Swaps in a minibinder against a Nocardia YbaB/EbfC protein

A tyrosine on a helix is the landmark of this site on the target, a YbaB/EbfC family DNA-binding protein from Nocardia. Beyond it, a largely nonpolar surface lies between that helix and the neighbouring strands. The binder is a 75-residue minibinder. All structures and outcomes here are computed, and none has been checked by experiment.

Target sequence: MAEDERTAVGFALGARVRVTVDADGVVIDTRIDLEPDEVSYEQLALALTVAAQQARDLLVVAESTSLAAQPDSGEQSQVSHR

Starting binder: SEETKEKIEELKEKVEELMERLRRGEPVEEVIKELRKLAEELRDDEGLKLVAAVILFIANQLESGQKFRPRFEIV

The two are predicted to dock like this:
Amino acid sequence: MAEDERTAVGFALGARVRVTVDADGVVIDTRIDLEPDEVSYEQLALALTVAAQQARDLLVVAESTSLAAQPDSGEQSQVSHR
Amino acid sequence: SEETKEKIEELKEKVEELMERLRRGEPVEEVIKELRKLAEELRDDEGLKLVAAVILFIANQLESGQKFRPRFEIV
């Protein structure tokens, strides 16, 4: 089963705060590309939380966007006729 | 500075120790309190503020029942 390698990335403060979650919504990576004087400590902690939630929401949307839910069969790229 | 980098490494080690204690079965509330205490001590230090924010974020994730499998990197 290769379908659980999905990750999602959430962003805050533009693209300067990134949080990556795995398929279970567990935070597995954080990246902060900010100078210390650009944010307060509380703003940054909130931004990290917002990014994490955004990433988790993307996973939920991907599962819920099953209008023509074709799970990743792993062969989609081979059938590209472009 | 070198002193700031040394402190950051010390803080990472403290966080890793706390996460290990959580894995061993310590109450999550105790780990949350320790993490917040660390973050509060550091919030006014400009060199350590980013680390403090990550520590607070970890505590908030644990409080909300989220699992955290950290590799936290600050760029």
């Amino acid at each position: 089963m290769a379908e659980d390698e999905r990750t999602a990335v959430g962003f805050a403060l533009g693209a300067r705060v990134r949080v990556t979650v795995d398929a279970d919504g567990v935070v597995i990576d954080t990246r902060i590309d900010l100078e210390p004087d650009e944010v307060s400590y509380e703003q940054l902690a909130l931004a990290l939380t917002v990014a994490a939630q955004q990433a988790r929401d993307l996973l939920v949307v991907a599962e819920s966007t099953s209008l023509a839910a074709q799970p990743d069969s792993g062969e989609q790229s081979q059938v590209s006729h472009r | 500075s070198e002193e700031t980098k040394e402190k950051i490494e010390e803080l990472k080690e403290k966080v890793e120790e706390l996460m290990e204690r959580l894995r061993r079965g310590e109450p999550v509330e105790e780990v949350i309190k320790e993490l917040r205490k660390l973050a509060e001590e550091l919030r006014d230090d400009e060199g350590l503020k980013l680390v403090a924010a990550v520590i607070l974020f970890i505590a908030n994730q644990l409080e909300s029942g989220q699992k955290f499998r950290p590799r936290f990197e600050i760029v």

At the start, binder A39, R43, K49, A52 and L56 surround that tyrosine, target Y41. Binder F57 rests against target V27, L48, T49 and A52, while the binder's tail makes backbone hydrogen bonds to target V27 and I32. Each round modifies the incumbent, the best design so far.

Round 1. For the Q61E variant, we'd expect binding on par with the incumbent's. On binder helix 3, a hydrogen bond to target R56 becomes a salt bridge. Either partner appears to suit the arginine, and Q61 stays.

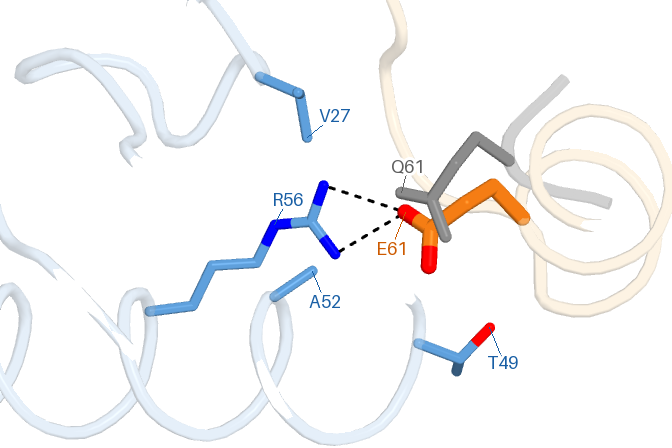
Q61E beside target V27, T49, A52 and R56, with the old side chain gray, the new one orange and target residues blue. In every panel, a dashed line is a polar contact in that particular model; some don't hold up in repeat predictions, and the text doesn't count them.

Round 2. A53D + K67R + E73R seems to diminish predicted affinity sharply, and the variant cannot be placed reliably on the target. In the incumbent, A53 on helix 3 meets target L44, loop residue K67 meets target V26, and strand residue E73 lies near the like-charged target D29. Burying an aspartate against leucine is a plausible cause, though no swap is isolated.

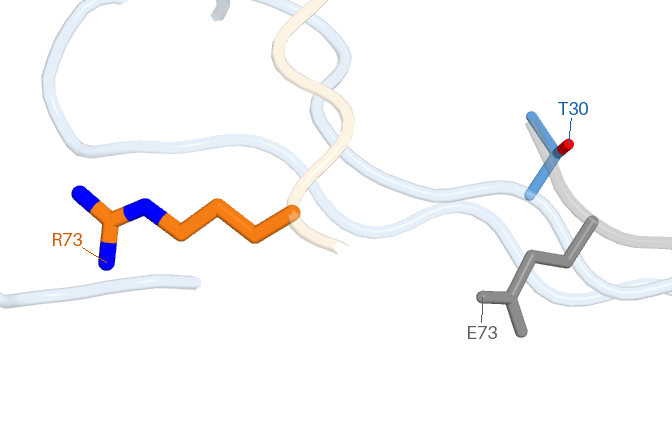
E73R near target T30, with the variant laid onto the earlier design's pose.

Round 3. For the K37E variant, computed affinity relative to the incumbent stays level. Neither side chain at this helix 2 position holds a lasting contact with the target, which may be why reversing the charge is tolerated despite some shifts elsewhere. The starting design remains the incumbent.

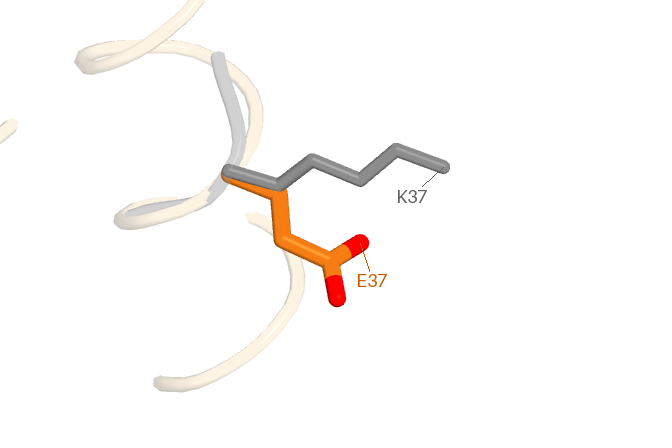
K37E, with no target residue near enough to draw.

Round 4. Carrying F68A, the binder improves on the incumbent in modelled binding. This loop position still touches target V27. Further along, binder R71 and E73 gain backbone hydrogen bonds to target T30 and I32 respectively, and binder F72 settles against target T30. Removing the bulky ring probably lets the tail pair more fully with the target strand. F68A is carried forward.

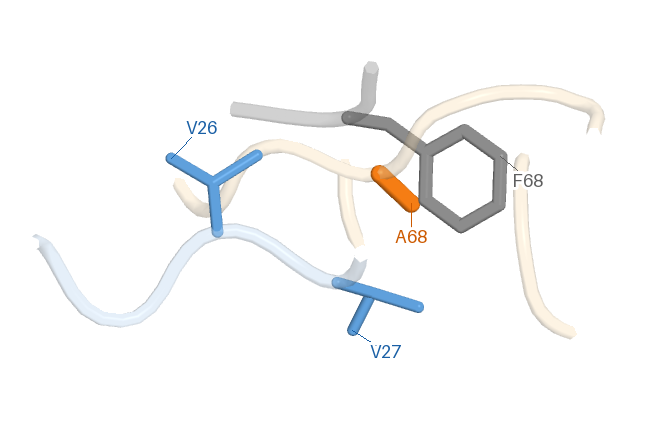
F68A beside target V26 and V27.

Round 5. L56F + F57Y + Q61R is expected to lower affinity greatly, and no dependable binding arrangement emerges. In the incumbent's helix 3, L56 contacts target Y41 and A45, F57 fills the patch around target L48, and Q61 bonds to target R56. Added bulk, a buried hydroxyl or facing positive charges could each be responsible.

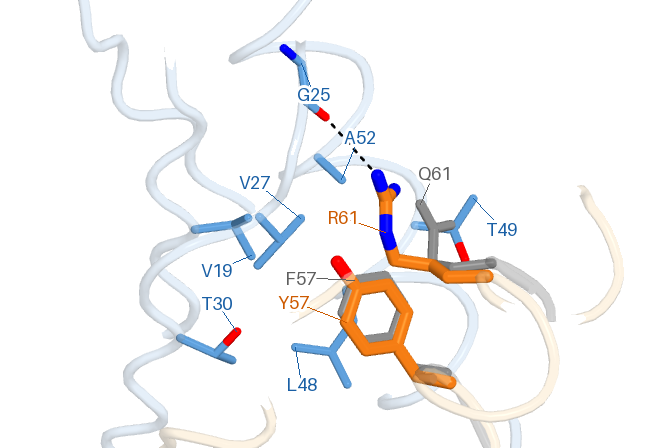
F57Y + Q61R with target V19, V27, L48, T49 and A52 among the residues nearby.

Round 6. For the K49A + A52P + Q61T variant, we'd expect binding far weaker than the incumbent's. Its position on the target becomes uncertain. Before these helix 3 swaps, K49 hydrogen-bonds to the backbone of target P36 and V39, A52 touches target Y41, and Q61 reaches target R56. Proline may distort the helix, and the shorter side chains may forfeit hydrogen bonds, but the effects cannot be separated.

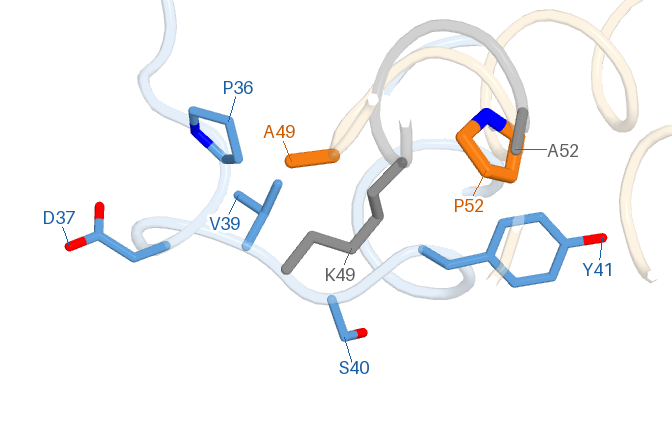
K49A + A52P laid onto the earlier design's pose, near target P36, D37, V39, S40 and Y41.

Round 7. F57A seems to diminish computed affinity severely. The incumbent's ring spans target V27 on a strand and target L48, T49 and A52 on the helix, whereas the alanine variant finds no convincing placement. This lone swap suggests that the ring is an anchor, filling space that a methyl group cannot.

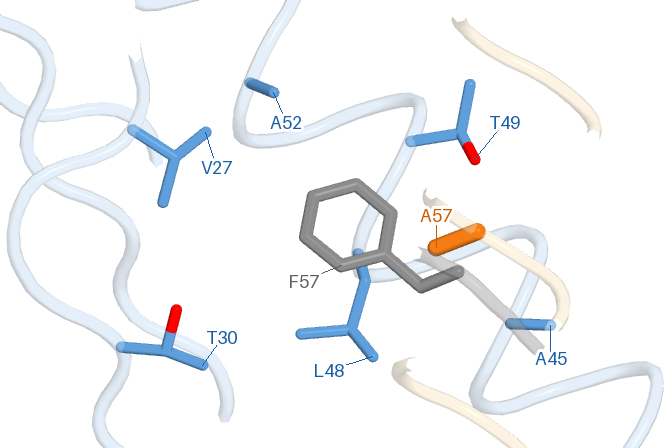
F57A among target V27, T30, A45, L48, T49 and A52.

Round 8. For the E2M variant, predicted affinity relative to the incumbent rises. Neither glutamate nor methionine at this helix 1 position steadily touches the target, so the contacts do not explain the gain. E2M joins F68A in the incumbent.

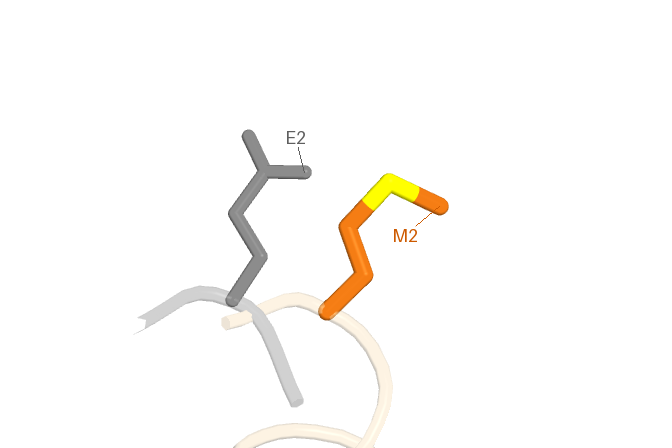
E2M, with no target residue within drawing range.

Round 9. Carrying R43M, the binder is heavily impaired in modelled binding. Methionine on helix 2 still lies against target Y41 but lacks arginine's hydrogen bond to it. Binder L56 also loses contact with target A45, as do binder K67 and A68 with target V27. Nonpolar contact alone appears insufficient at position 43.

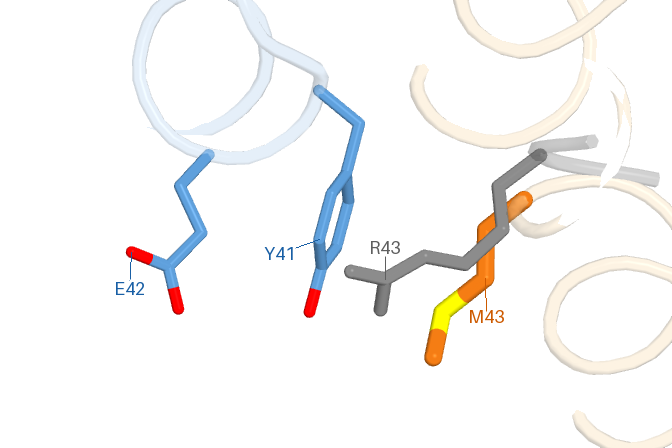
R43M beside target Y41 and E42.

Round 10. R43K + I58F + V75N is expected to raise affinity. Lysine keeps the positive charge and the packing against target Y41, without the hydrogen bond. On helix 3, F58 grazes target T30, where isoleucine has no regular contact. At the tail's end, N75 gives up valine's packing with target R31 and D33 but keeps the backbone bond to target I32. Binder F57 now reaches target V19, and binder R71 forms a salt bridge with target D29. These additions may explain the gain, though no single swap can be credited. All three are carried forward.

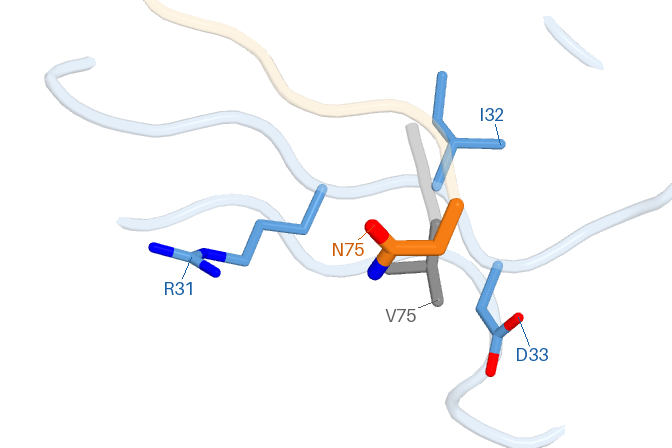
V75N beside target R31, I32 and D33.

Round 11. For the K67P variant, we'd expect binding to match the incumbent's. Lysine in this loop lies against target V26 and shares a backbone hydrogen bond with target V27, while proline only brushes them. A stiffer loop might offset the loss, or those contacts may matter little. K67 stays.

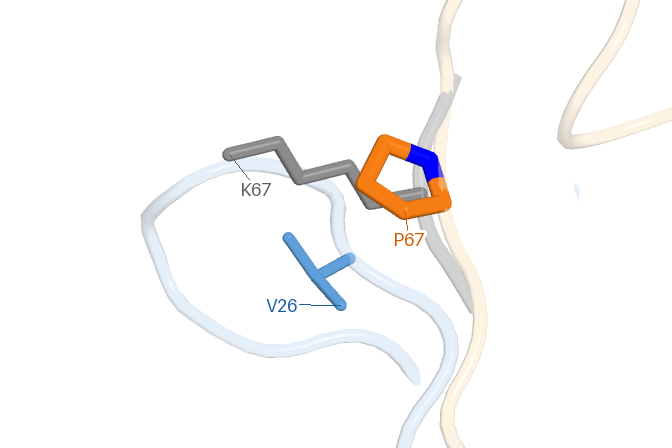
K67P beside target V26.

Round 12. A39F seems to leave predicted affinity intact. Both side chains contact target Y41 from helix 2, but with the larger one, binder L56 loses target Y41 and binder F57 loses target V19. The ring appears to redistribute packing without net benefit, and A39 stays.

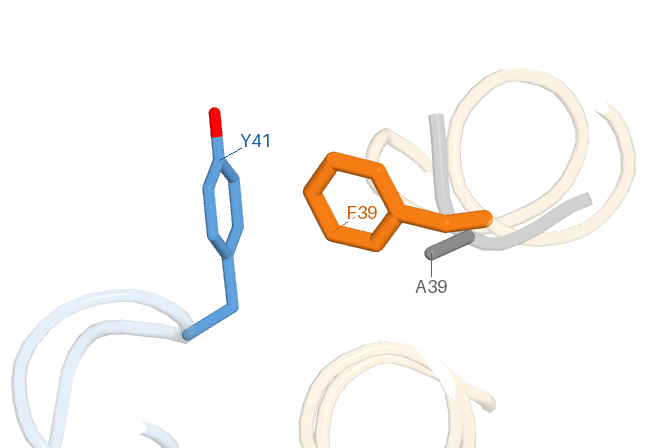
A39F beside target Y41.

Round 13. For the E46Y + F57L + R71P variant, computed affinity relative to the incumbent falls steeply. Loop residue Y46 meets target P36 more fully than glutamate does, but L57 retains only target L48 from the ring's patch. In the binder strand, P71 loses the salt bridge to target D29 and the backbone bond to target T30. Binder Q61 also releases target R56. A smaller anchor and interrupted strand pairing are both plausible causes.

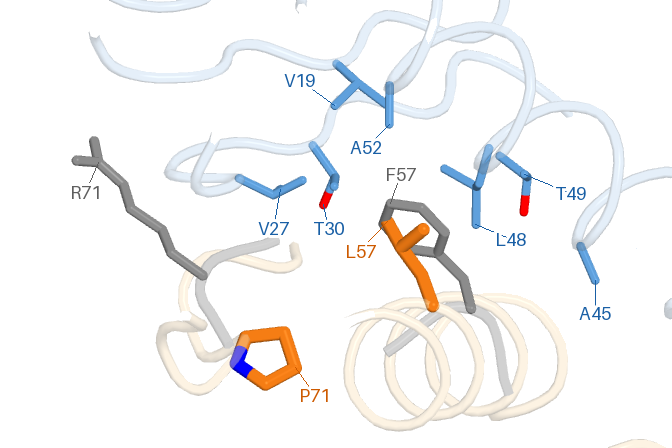
F57L + R71P with target V19, V27, T30, A45, L48, T49 and A52.

Round 14. Carrying V54Q, the binder falls far behind the incumbent in predicted binding. Valine on helix 3 just skims target I32 and L48, whereas glutamine presses against target I32 and hydrogen-bonds to target T30. Meanwhile binder R71 and F72 lose their hold on target T30, and binder K67 loses its backbone bond to target V27. The longer, polar side chain may be displacing the tail.

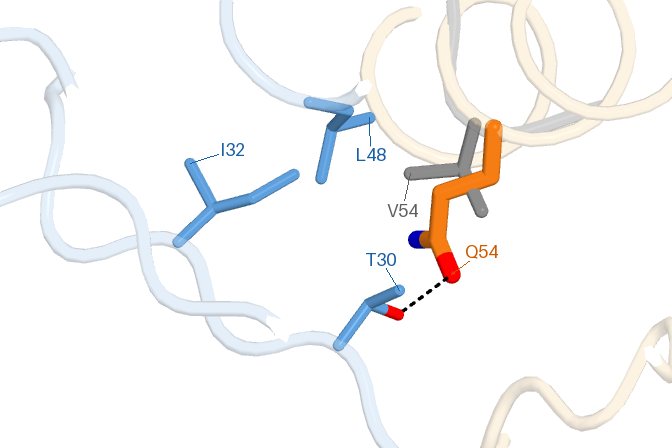
V54Q near target T30, I32 and L48.

Round 15. K43F is expected to lower affinity substantially. Phenylalanine still contacts target Y41, and binder E46 gains packing with target P36, so the contacts alone do not account for the drop. Taken with R43M, it suggests that this helix 2 position needs a positive charge, perhaps because target E42 is nearby.

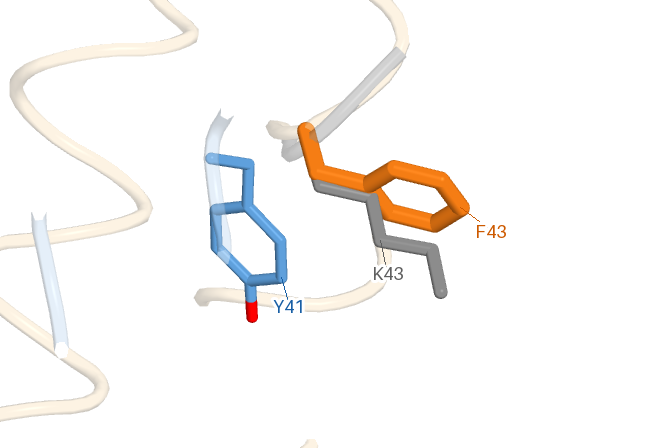
K43F beside target Y41.

Round 16. For the A68K variant, we'd expect binding much weaker than the incumbent's. Alanine sits against target V27, but lysine only glances off target V26. In the same loop, binder Q66 loses target R56 and binder K67 loses target V26. With both phenylalanine and lysine faring worse than alanine, small size is probably what lets this loop lie close.

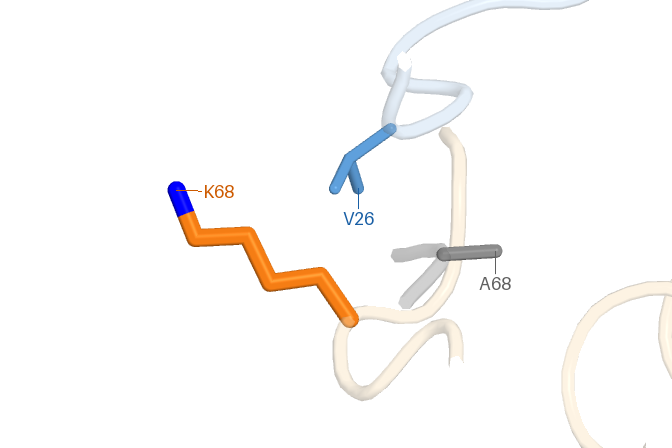
A68K near target V26, with the old binder laid onto the new pose.

The best design overall is the incumbent from round 10, carrying E2M + R43K + I58F + F68A + V75N. Its predicted binding is far better than the starting design's, and its interface is modelled with confidence.

Final binder: SMETKEKIEELKEKVEELMERLRRGEPVEEVIKELRKLAEELKDDEGLKLVAAVILFFANQLESGQKARPRFEIN

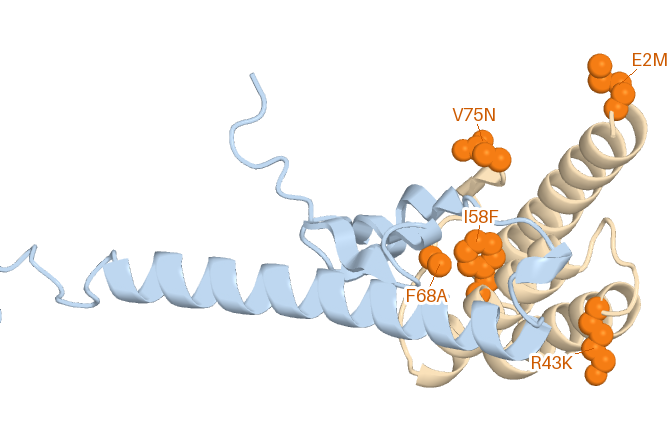
The whole final complex, with the target pale blue, the binder pale orange and side chains that differ from the start as orange spheres.

The predictions favor a binder that covers the nonpolar surface with a helix and pairs its tail with the target strand. Phenylalanine at binder position 57 supplies the anchor against target V19, V27, L48, T49 and A52. Around target Y41, the favored arrangement has lysine or arginine at binder position 43, supported by binder K49, A52, A53 and L56, although those supporting residues are changed only in combinations. Binder position 39 accepts alanine or phenylalanine, and position 61 can offer glutamine or glutamate to target R56.

In the tail, the predictions favor a small residue at binder position 68 and backbone hydrogen bonds from binder R69, R71, E73 and N75 along target V27, T30 and I32. They disfavor shrinking the anchor, making binder position 43 nonpolar, enlarging 68 or placing glutamine at 54. Less certainly, they also argue against a charge at binder position 53 and proline within the contacting helix or strand.